User: What is the target here?

Reply: It is a DnaJ-class molecular chaperone with a C-terminal zinc finger domain, from Chamaesiphon, though the sequence in question may cover only one domain. The site combines an extended strand with nearby helices and loops, and the binder is a nanobody.

User: This is the target sequence: MKSNITLDKSYELFGLTRSASIDEIKSIYRQMAKEIHPDLNPNDVTALDRFNTLNQAYQLLLDAAQSVNNIDPEATDKATANENMDARVDGVRITYIVDPPLSPEDLQLKQEIFASLEKILRRGDFRQAVTTIDLLVRVIPNRNEIVKKQSEVYFKYAQELVNGRRQLNLARTYLKESVKLNPHDPQHWEAVNRQFNRIERLLK

And this is the starting nanobody: QLQLVESGGGLVQAGGSMRLSCAASGTFFVVPDGWHRQAPGKQRELVAKIPSRIIIEDDSVKGRFTISRDNTKNTVYLQMNSLKVEDTAVYYCAARDAGPSGNDYWGQGTQVTVSS

Modelled complex:
Amino acid sequence: MKSNITLDKSYELFGLTRSASIDEIKSIYRQMAKEIHPDLNPNDVTALDRFNTLNQAYQLLLDAAQSVNNIDPEATDKATANENMDARVDGVRITYIVDPPLSPEDLQLKQEIFASLEKILRRGDFRQAVTTIDLLVRVIPNRNEIVKKQSEVYFKYAQELVNGRRQLNLARTYLKESVKLNPHDPQHWEAVNRQFNRIERLLK
Amino acid sequence: QLQLVESGGGLVQAGGSMRLSCAASGTFFVVPDGWHRQAPGKQRELVAKIPSRIIIEDDSVKGRFTISRDNTKNTVYLQMNSLKVEDTAVYYCAARDAGPSGNDYWGQGTQVTVSS
């Protein structure tokens, strides 16, 4: 039993707010489920887990939306209530953003750099970690998992700066960039916010 | 303080192009990620949004509008091509709170007028 997705992460995954309607949730789910394709995720060894996470998120969002919205009348036609979600879609198109497949060379480079980065981070050499991930971003730009790693590295560097109580303005800069690089993760936001609060206390 | 700064808009002839942008400033916790519009006498309706890794767009703008986002500038863009008179409306930037509350925020709106 893997860790379950949270309600907050479910809204993030679907790009919705808590005011989202059931129809919006169903529309986004249908398109995301249709767009999850082996060809669209060639470098993601967790493709099955991503689909299971999507289904968990969908159920959480439906449950939350039904707790707020009215109960439907008895829809006795078993197939009609579920089968014809298309009749309830209000004419929007949903496209899942999929990074293009990496070349074998770029995939190998990514794997090597991620492994090297892990060693650098265990040594606590966070400035070298920043240099290393920035180089990878220049070679493989606009890649979601690489940008998310860059966000993590920036946070760790900022955390080191805060712990050393030096260069606190630089730490603020890296915290801000870290959130910009991964703006849809509430747990990351909370971790960054805690460091901002530490900086504020340290400055006065 | 939070500021959603919309730019672009104005008057354009049918068939023309226009680009809207919306940047959040003053705080990094609010993420502009979409556009809605409101024509006179009508309700505000979705044009396009780009939350996380998906694009959601209204069928009426089919392939004519392109939404994109620059995370480093915390800015969302709407490139509008092949504009029609029906696209005339006030266009509102939509932004989402990145924190746990998930509140929505709206820009002041910018008028787009498409003349025939």

How do they meet?

Reply: The nanobody's CDR2 pairs through backbone hydrogen bonds with the target stretch from R93 to I97. CDR1 and CDR3 rest against the region around target H184 and W189. Numbering is sequential along each chain and follows no antibody scheme. All structures and outcomes here come from comparing computer-predicted interfaces, and none is measured.

User: Take each mutant against the best design so far. What does F28→Y do in CDR1?

Reply: It is predicted to be tolerated, ranking about level with the start, which stays the best design so far. Binder F28 lies against target K176, V179 and F196. Tyrosine keeps K176 and F196 but loses V179, suggesting that either aromatic ring serves about equally.

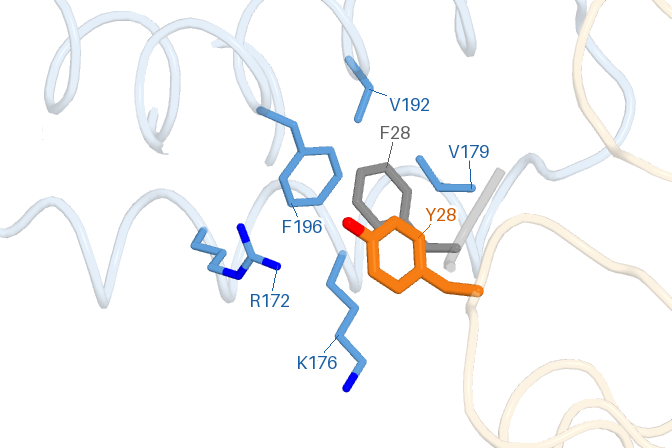
F28→Y is shown with the old side chain in gray, the new one in orange, and target residues including K176, V179 and F196 in blue. Here and below, any dashes link polar atoms that lie close in one sampled model; the description keeps to bonds found in a majority of the models.

User: What about E57→Y in CDR2?

Reply: This mutant is a poorer predicted binder. Binder E57 pairs its backbone with target R93 and rests against that residue, whereas the tyrosine mutant cannot be placed reliably. Tyrosine could make the same backbone bond, so the loss may reflect a preference for a negative side chain beside the arginine.

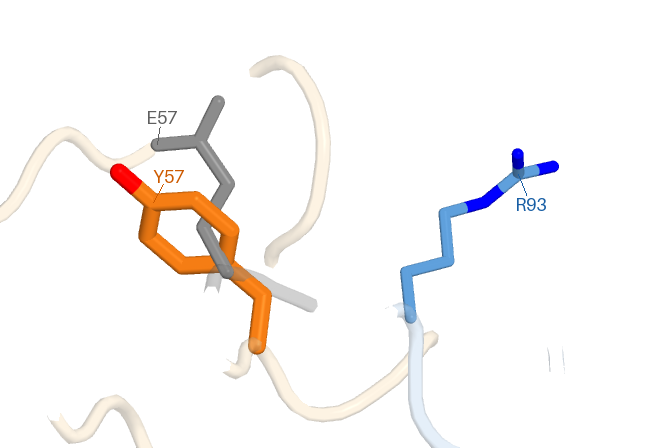
E57→Y is shown beside target R93.

User: And E57→Y together with G102→V in CDR3?

Reply: The pair also ranks lower than the start. Binder G102 has no consistent target contact, and with both mutations the docking is too uncertain to tell whether the pairing with target R93 survives. The valine does not rescue the tyrosine, but its own effect is not isolated.

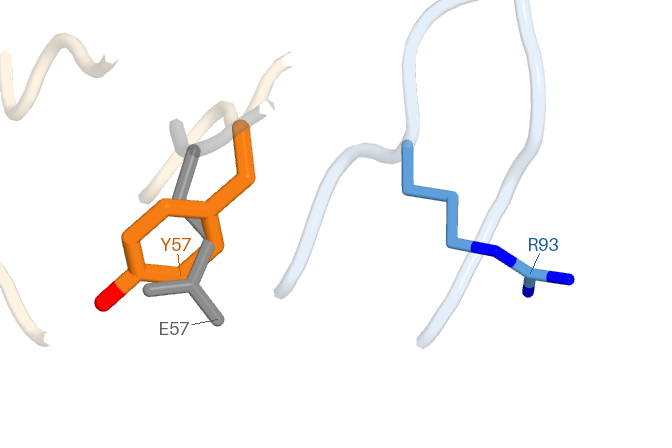
E57→Y in the double mutant is drawn with target R93.

User: What happens with I56→A in CDR2?

Reply: Predicted binding is weaker. Binder I56 sits against V92 and I94, two hydrophobic residues of the target strand. The alanine mutant has no dependable pose, but a lone methyl group plausibly falls short of that surface.

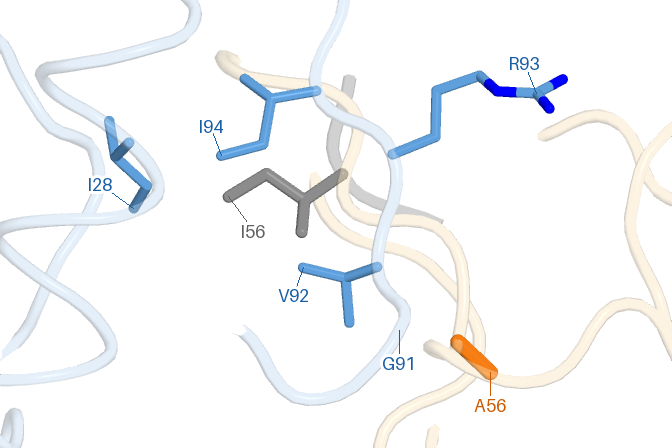
I56→A is laid onto the earlier design's pose, near target V92, R93 and I94.

User: How does F29→L fare in CDR1?

Reply: It is predicted to be damaging. Binder F29 leans on target W189, and with leucine the prediction settles on no clear arrangement. Leucine is still hydrophobic, so the broad, flat ring may be what suits the tryptophan in this pose.

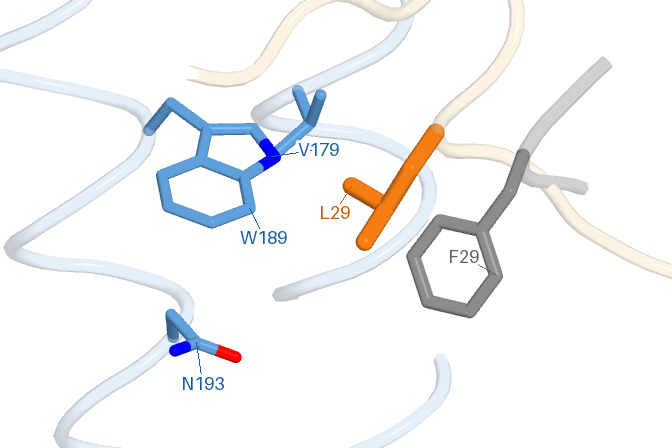
F29→L appears with target V179, W189 and N193.

User: Back at binder position 56, what does I56→D do?

Reply: It ranks lower. Isoleucine's contacts with target V92 and I94 give way to an uncertain placement. Aspartate holds its charge close to the backbone and offers little nonpolar surface, which probably makes it a poor partner for those residues.

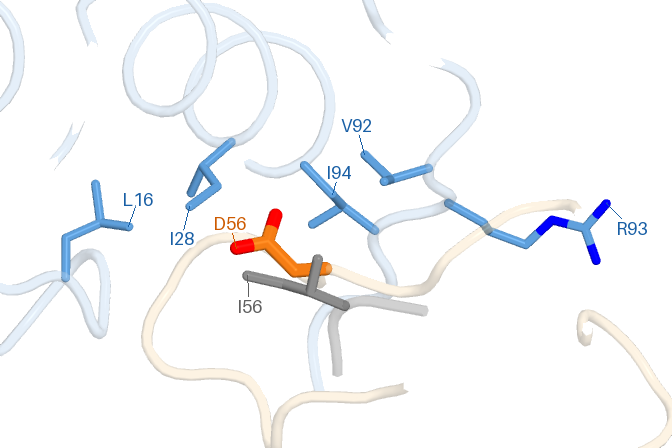
I56→D is superimposed on the earlier design's pose, with target V92, R93 and I94.

User: And R96→G in CDR3?

Reply: That mutation is predicted to destabilize the complex, so the start remains the best design so far. Binder R96 hydrogen-bonds to target H184, while the mutant has no trustworthy pose. Glycine removes the side chain and loosens the backbone, and either could contribute.

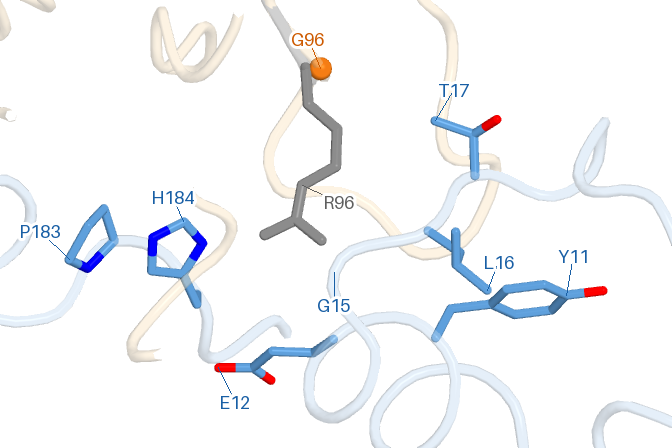
R96→G is laid onto the earlier design's pose, with target residues including P183 and H184.

User: What does P51→I do in CDR2?

Reply: It gives a better predicted binder and becomes the best design so far. Binder P51 makes no lasting target contact, whereas isoleucine rests against target H184, and the nanobody shifts its pose. The added packing may explain the gain, though releasing proline's restraint on the backbone could also help.

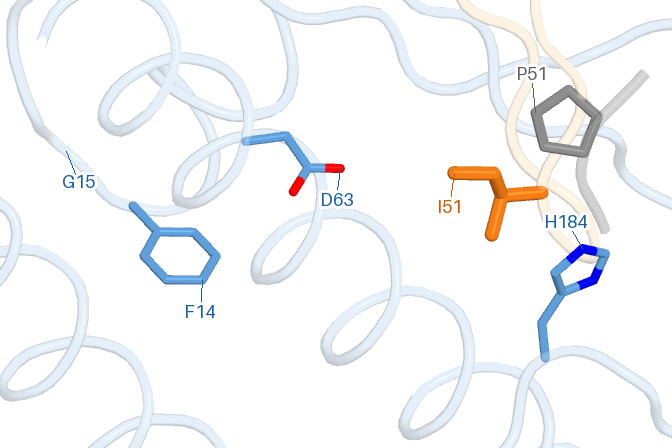
P51→I is shown with target F14, G15, D63 and H184.

User: With I51 carried forward, what about F29→V plus R53→I?

Reply: Predicted binding is weaker. Binder F29 only grazes target W189 by now, but binder R53 is heavily engaged. It lies against target Y96, I97 and N144, hydrogen-bonds to the I97 backbone and forms a salt bridge with D99. The mutant's placement is unresolved. Losing arginine's charge and reach seems the likelier cause, although the two mutations are not separated.

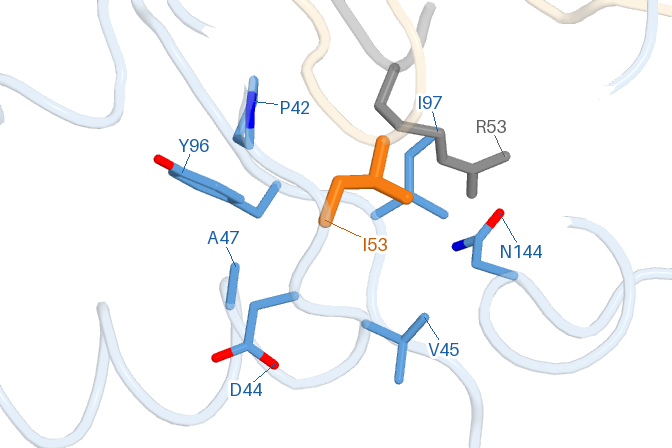
R53→I is drawn with target residues including Y96, I97 and N144.

User: How about I51→S?

Reply: Serine ranks lower. Binder I51 contacts target H184, and its replacement leaves no reliable pose. Since serine also lacks proline's ring, the result suggests that isoleucine's nonpolar bulk matters beyond any backbone freedom.

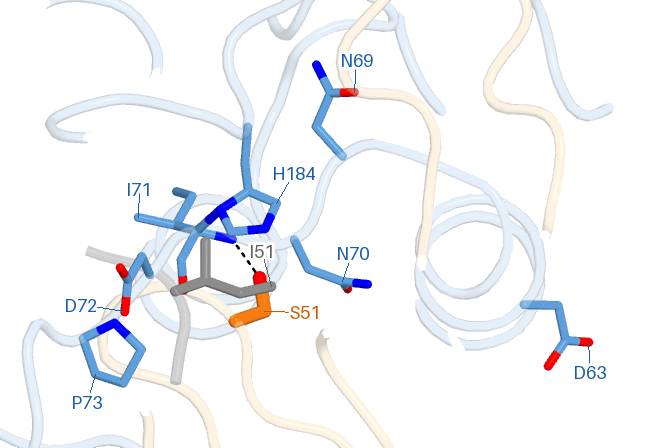
I51→S appears with target residues including D63 and H184.

User: What do D33→Y in CDR1 and I54→F in CDR2 do together?

Reply: They leave the ranking essentially unchanged and are not carried forward. Binder D33 brushes target H184, while tyrosine finds no steady partner. At binder position 54, phenylalanine keeps the contact with target Y96 and adds target Y29. The mutations could each be neutral or could offset one another.

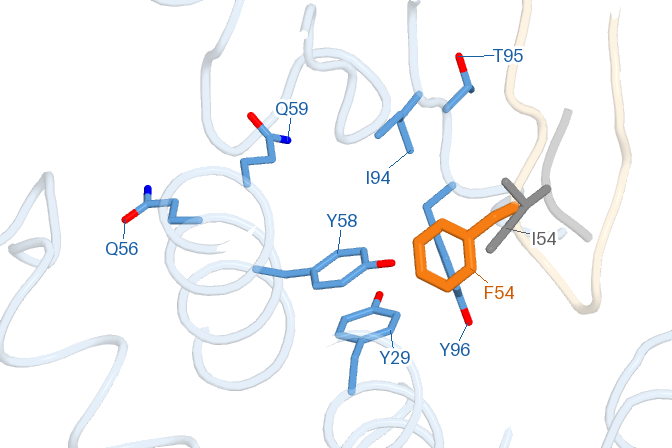
I54→F is shown among target residues including Y29 and Y96.

User: What about S52→R in CDR2?

Reply: This is a far poorer predicted binder. Binder S52 nestles against target H184, with a hydrogen bond involving the backbone, and the arginine mutant cannot be positioned with confidence. A long, positive side chain might crowd this spot and be repelled by nearby target K148.

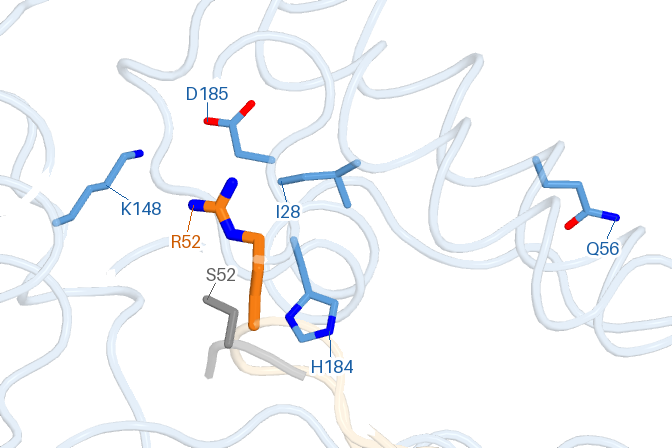
S52→R is drawn with target residues including K148, H184 and D185.

User: And S52→D?

Reply: Aspartate is predicted to stabilize the complex, and this mutant becomes the best design so far. It keeps serine's hydrogen bond and packing with target H184 and adds a salt bridge to target K148. A short, negative side chain seems to suit the spot, which also fits the arginine result. Elsewhere, binder V31 gains contact with target H184 and binder D59 forms a salt bridge with target R88, while binder I56 loses target I94.

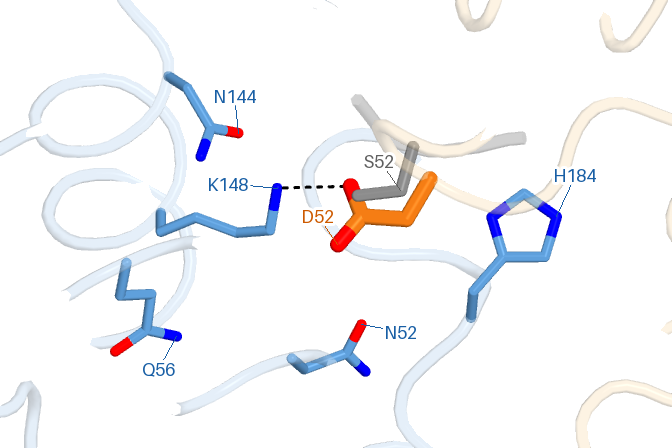
S52→D is drawn with target residues including N144, K148 and H184.

User: With I51 and D52 in place, what does D33→N do?

Reply: It is predicted to be tolerated, with no clear gain, and is not kept. The faint contact between binder D33 and target H184 disappears, as does the one between binder V31 and that histidine. Neither appears to contribute much in this design.

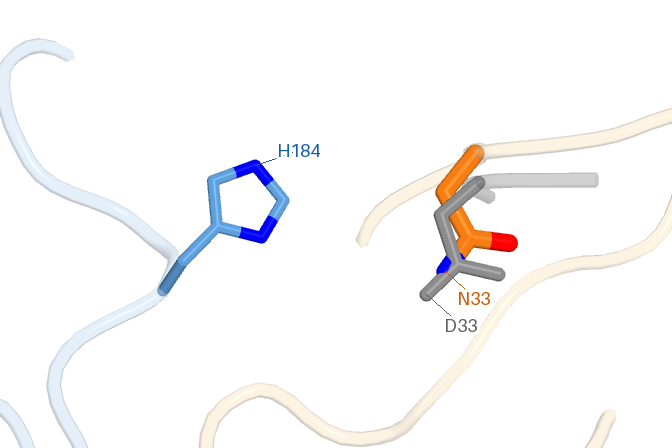
D33→N is shown beside target H184.

User: How does I51→T fare?

Reply: It is predicted to be damaging. Threonine only skims target H184 where isoleucine packs against it. The pose shifts, and binder V31 loses H184 while binder D59 loses its salt bridge to target R88. Threonine is branched like isoleucine but smaller and more polar, so it may support this arrangement less well.

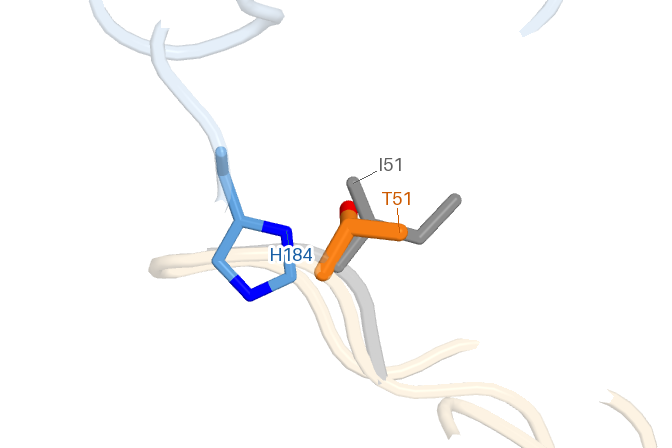
I51→T is shown near target H184, with the old binder laid onto the new pose.

User: What if I51→T comes with D97→P in CDR3?

Reply: That combination ranks about level with the best design so far, which stays in place. Binder T51 again makes only glancing contact with target H184, and proline gives up the marginal contact of binder D97 with target W189. Since threonine alone ranks lower, proline seems to compensate, but the contacts do not show how.

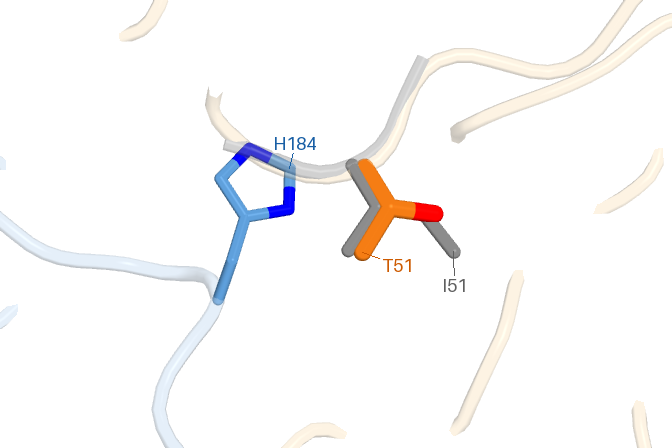
I51→T in the double mutant is drawn with target H184.

User: What about I56→K with P100→S in CDR3?

Reply: Together they are predicted to be advantageous, and both are carried forward. Binder K56 keeps isoleucine's contact with target V92 and adds a salt bridge to target D39. Binder P100 lies against target W189 and E190, whereas serine has no regular partner. New hydrogen bonds link binder D33 to target H184 and, through backbone atoms, binder T72 to target K180 and binder G99 to target P183. Binder V31 and D52 stop packing against H184.

Unlike alanine or aspartate, lysine has a long hydrocarbon stem that can cover the valine while its tip reaches an acid. Serine may meanwhile let CDR3 settle differently. Neither mutation appears alone, so the credit belongs to the pair.

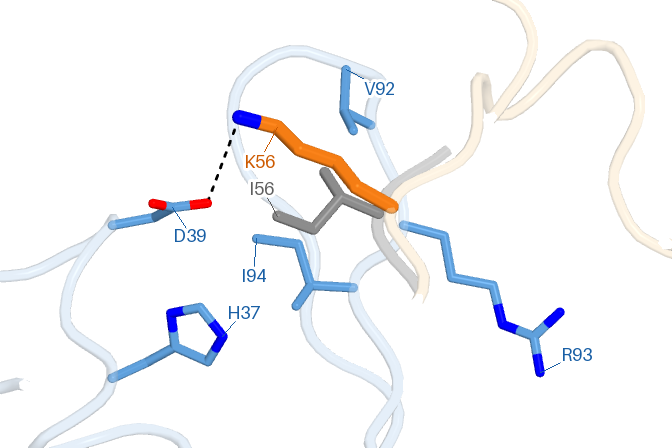
I56→K appears with target residues including D39, V92 and I94.

User: And F28→N with D52→M?

Reply: This mutant ranks lower. Binder position 28 has no steady target contact at this stage with either side chain. Methionine at 52 touches target H184 but gives up aspartate's hydrogen bond to it and the salt bridge to target K148. Binder E57 also loses a salt bridge with target R93. These losses point toward position 52, though an effect of F28→N cannot be excluded.

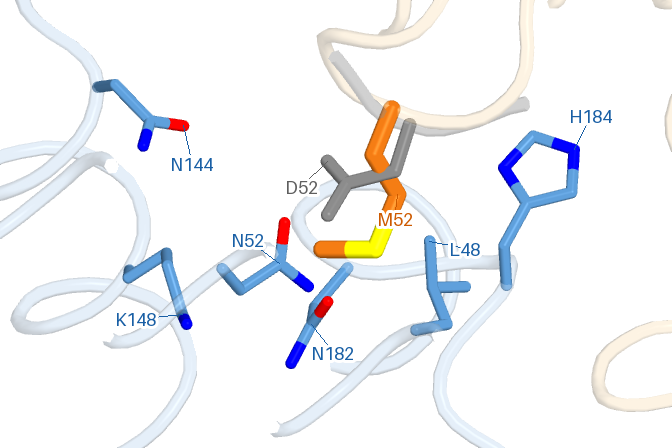
D52→M is shown with target residues including N144, K148 and H184.

User: Which design ranks highest overall?

Reply: The one carrying P51→I, S52→D, I56→K and P100→S. It is a far better predicted binder than the start, and its interface is modelled with confidence.

Its sequence is: QLQLVESGGGLVQAGGSMRLSCAASGTFFVVPDGWHRQAPGKQRELVAKIIDRIIKEDDSVKGRFTISRDNTKNTVYLQMNSLKVEDTAVYYCAARDAGSSGNDYWGQGTQVTVSS

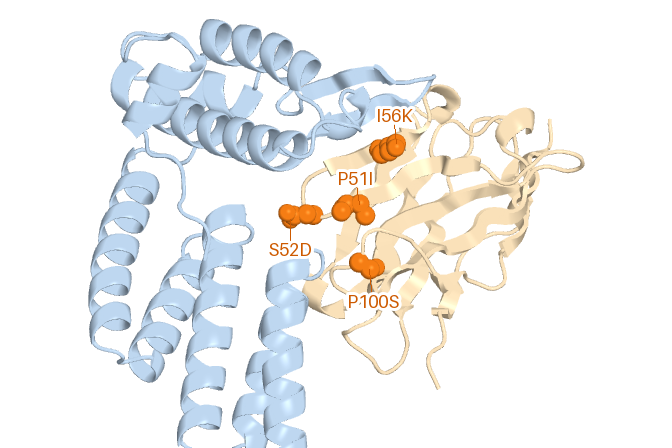
The whole final complex is shown with the target in pale blue, the binder in pale orange, and the side chains that differ from the start as orange spheres.

User: So what does this target want from a binder?

Reply: The predictions favor an interface built on CDR2 and the adjoining framework, with binder R53, I55, E57 and D59 pairing backbone to backbone with target I97, T95, R93 and G91. Complementary charges line that pairing: binder D52 meets target K148, R53 meets D99, K56 meets D39, E57 meets R93, and D59 meets R88.

Around target H184, they favor a bulky nonpolar residue such as isoleucine at binder position 51 and a short acid at 52. Position 56 appears to need enough hydrocarbon to cover target V92, with lysine favored in company with S100. Binder A98 and G99 add CDR3 contacts with target W189 and P183, while positions 28, 33 and 54 show some latitude.

The predictions argue most strongly against arginine at binder position 52. They also disfavor serine or threonine alone at 51, alanine or aspartate at 56, tyrosine at 57 and, less certainly, giving up R53 or D52. In the starting pose, they favor keeping binder F29 and R96 as well.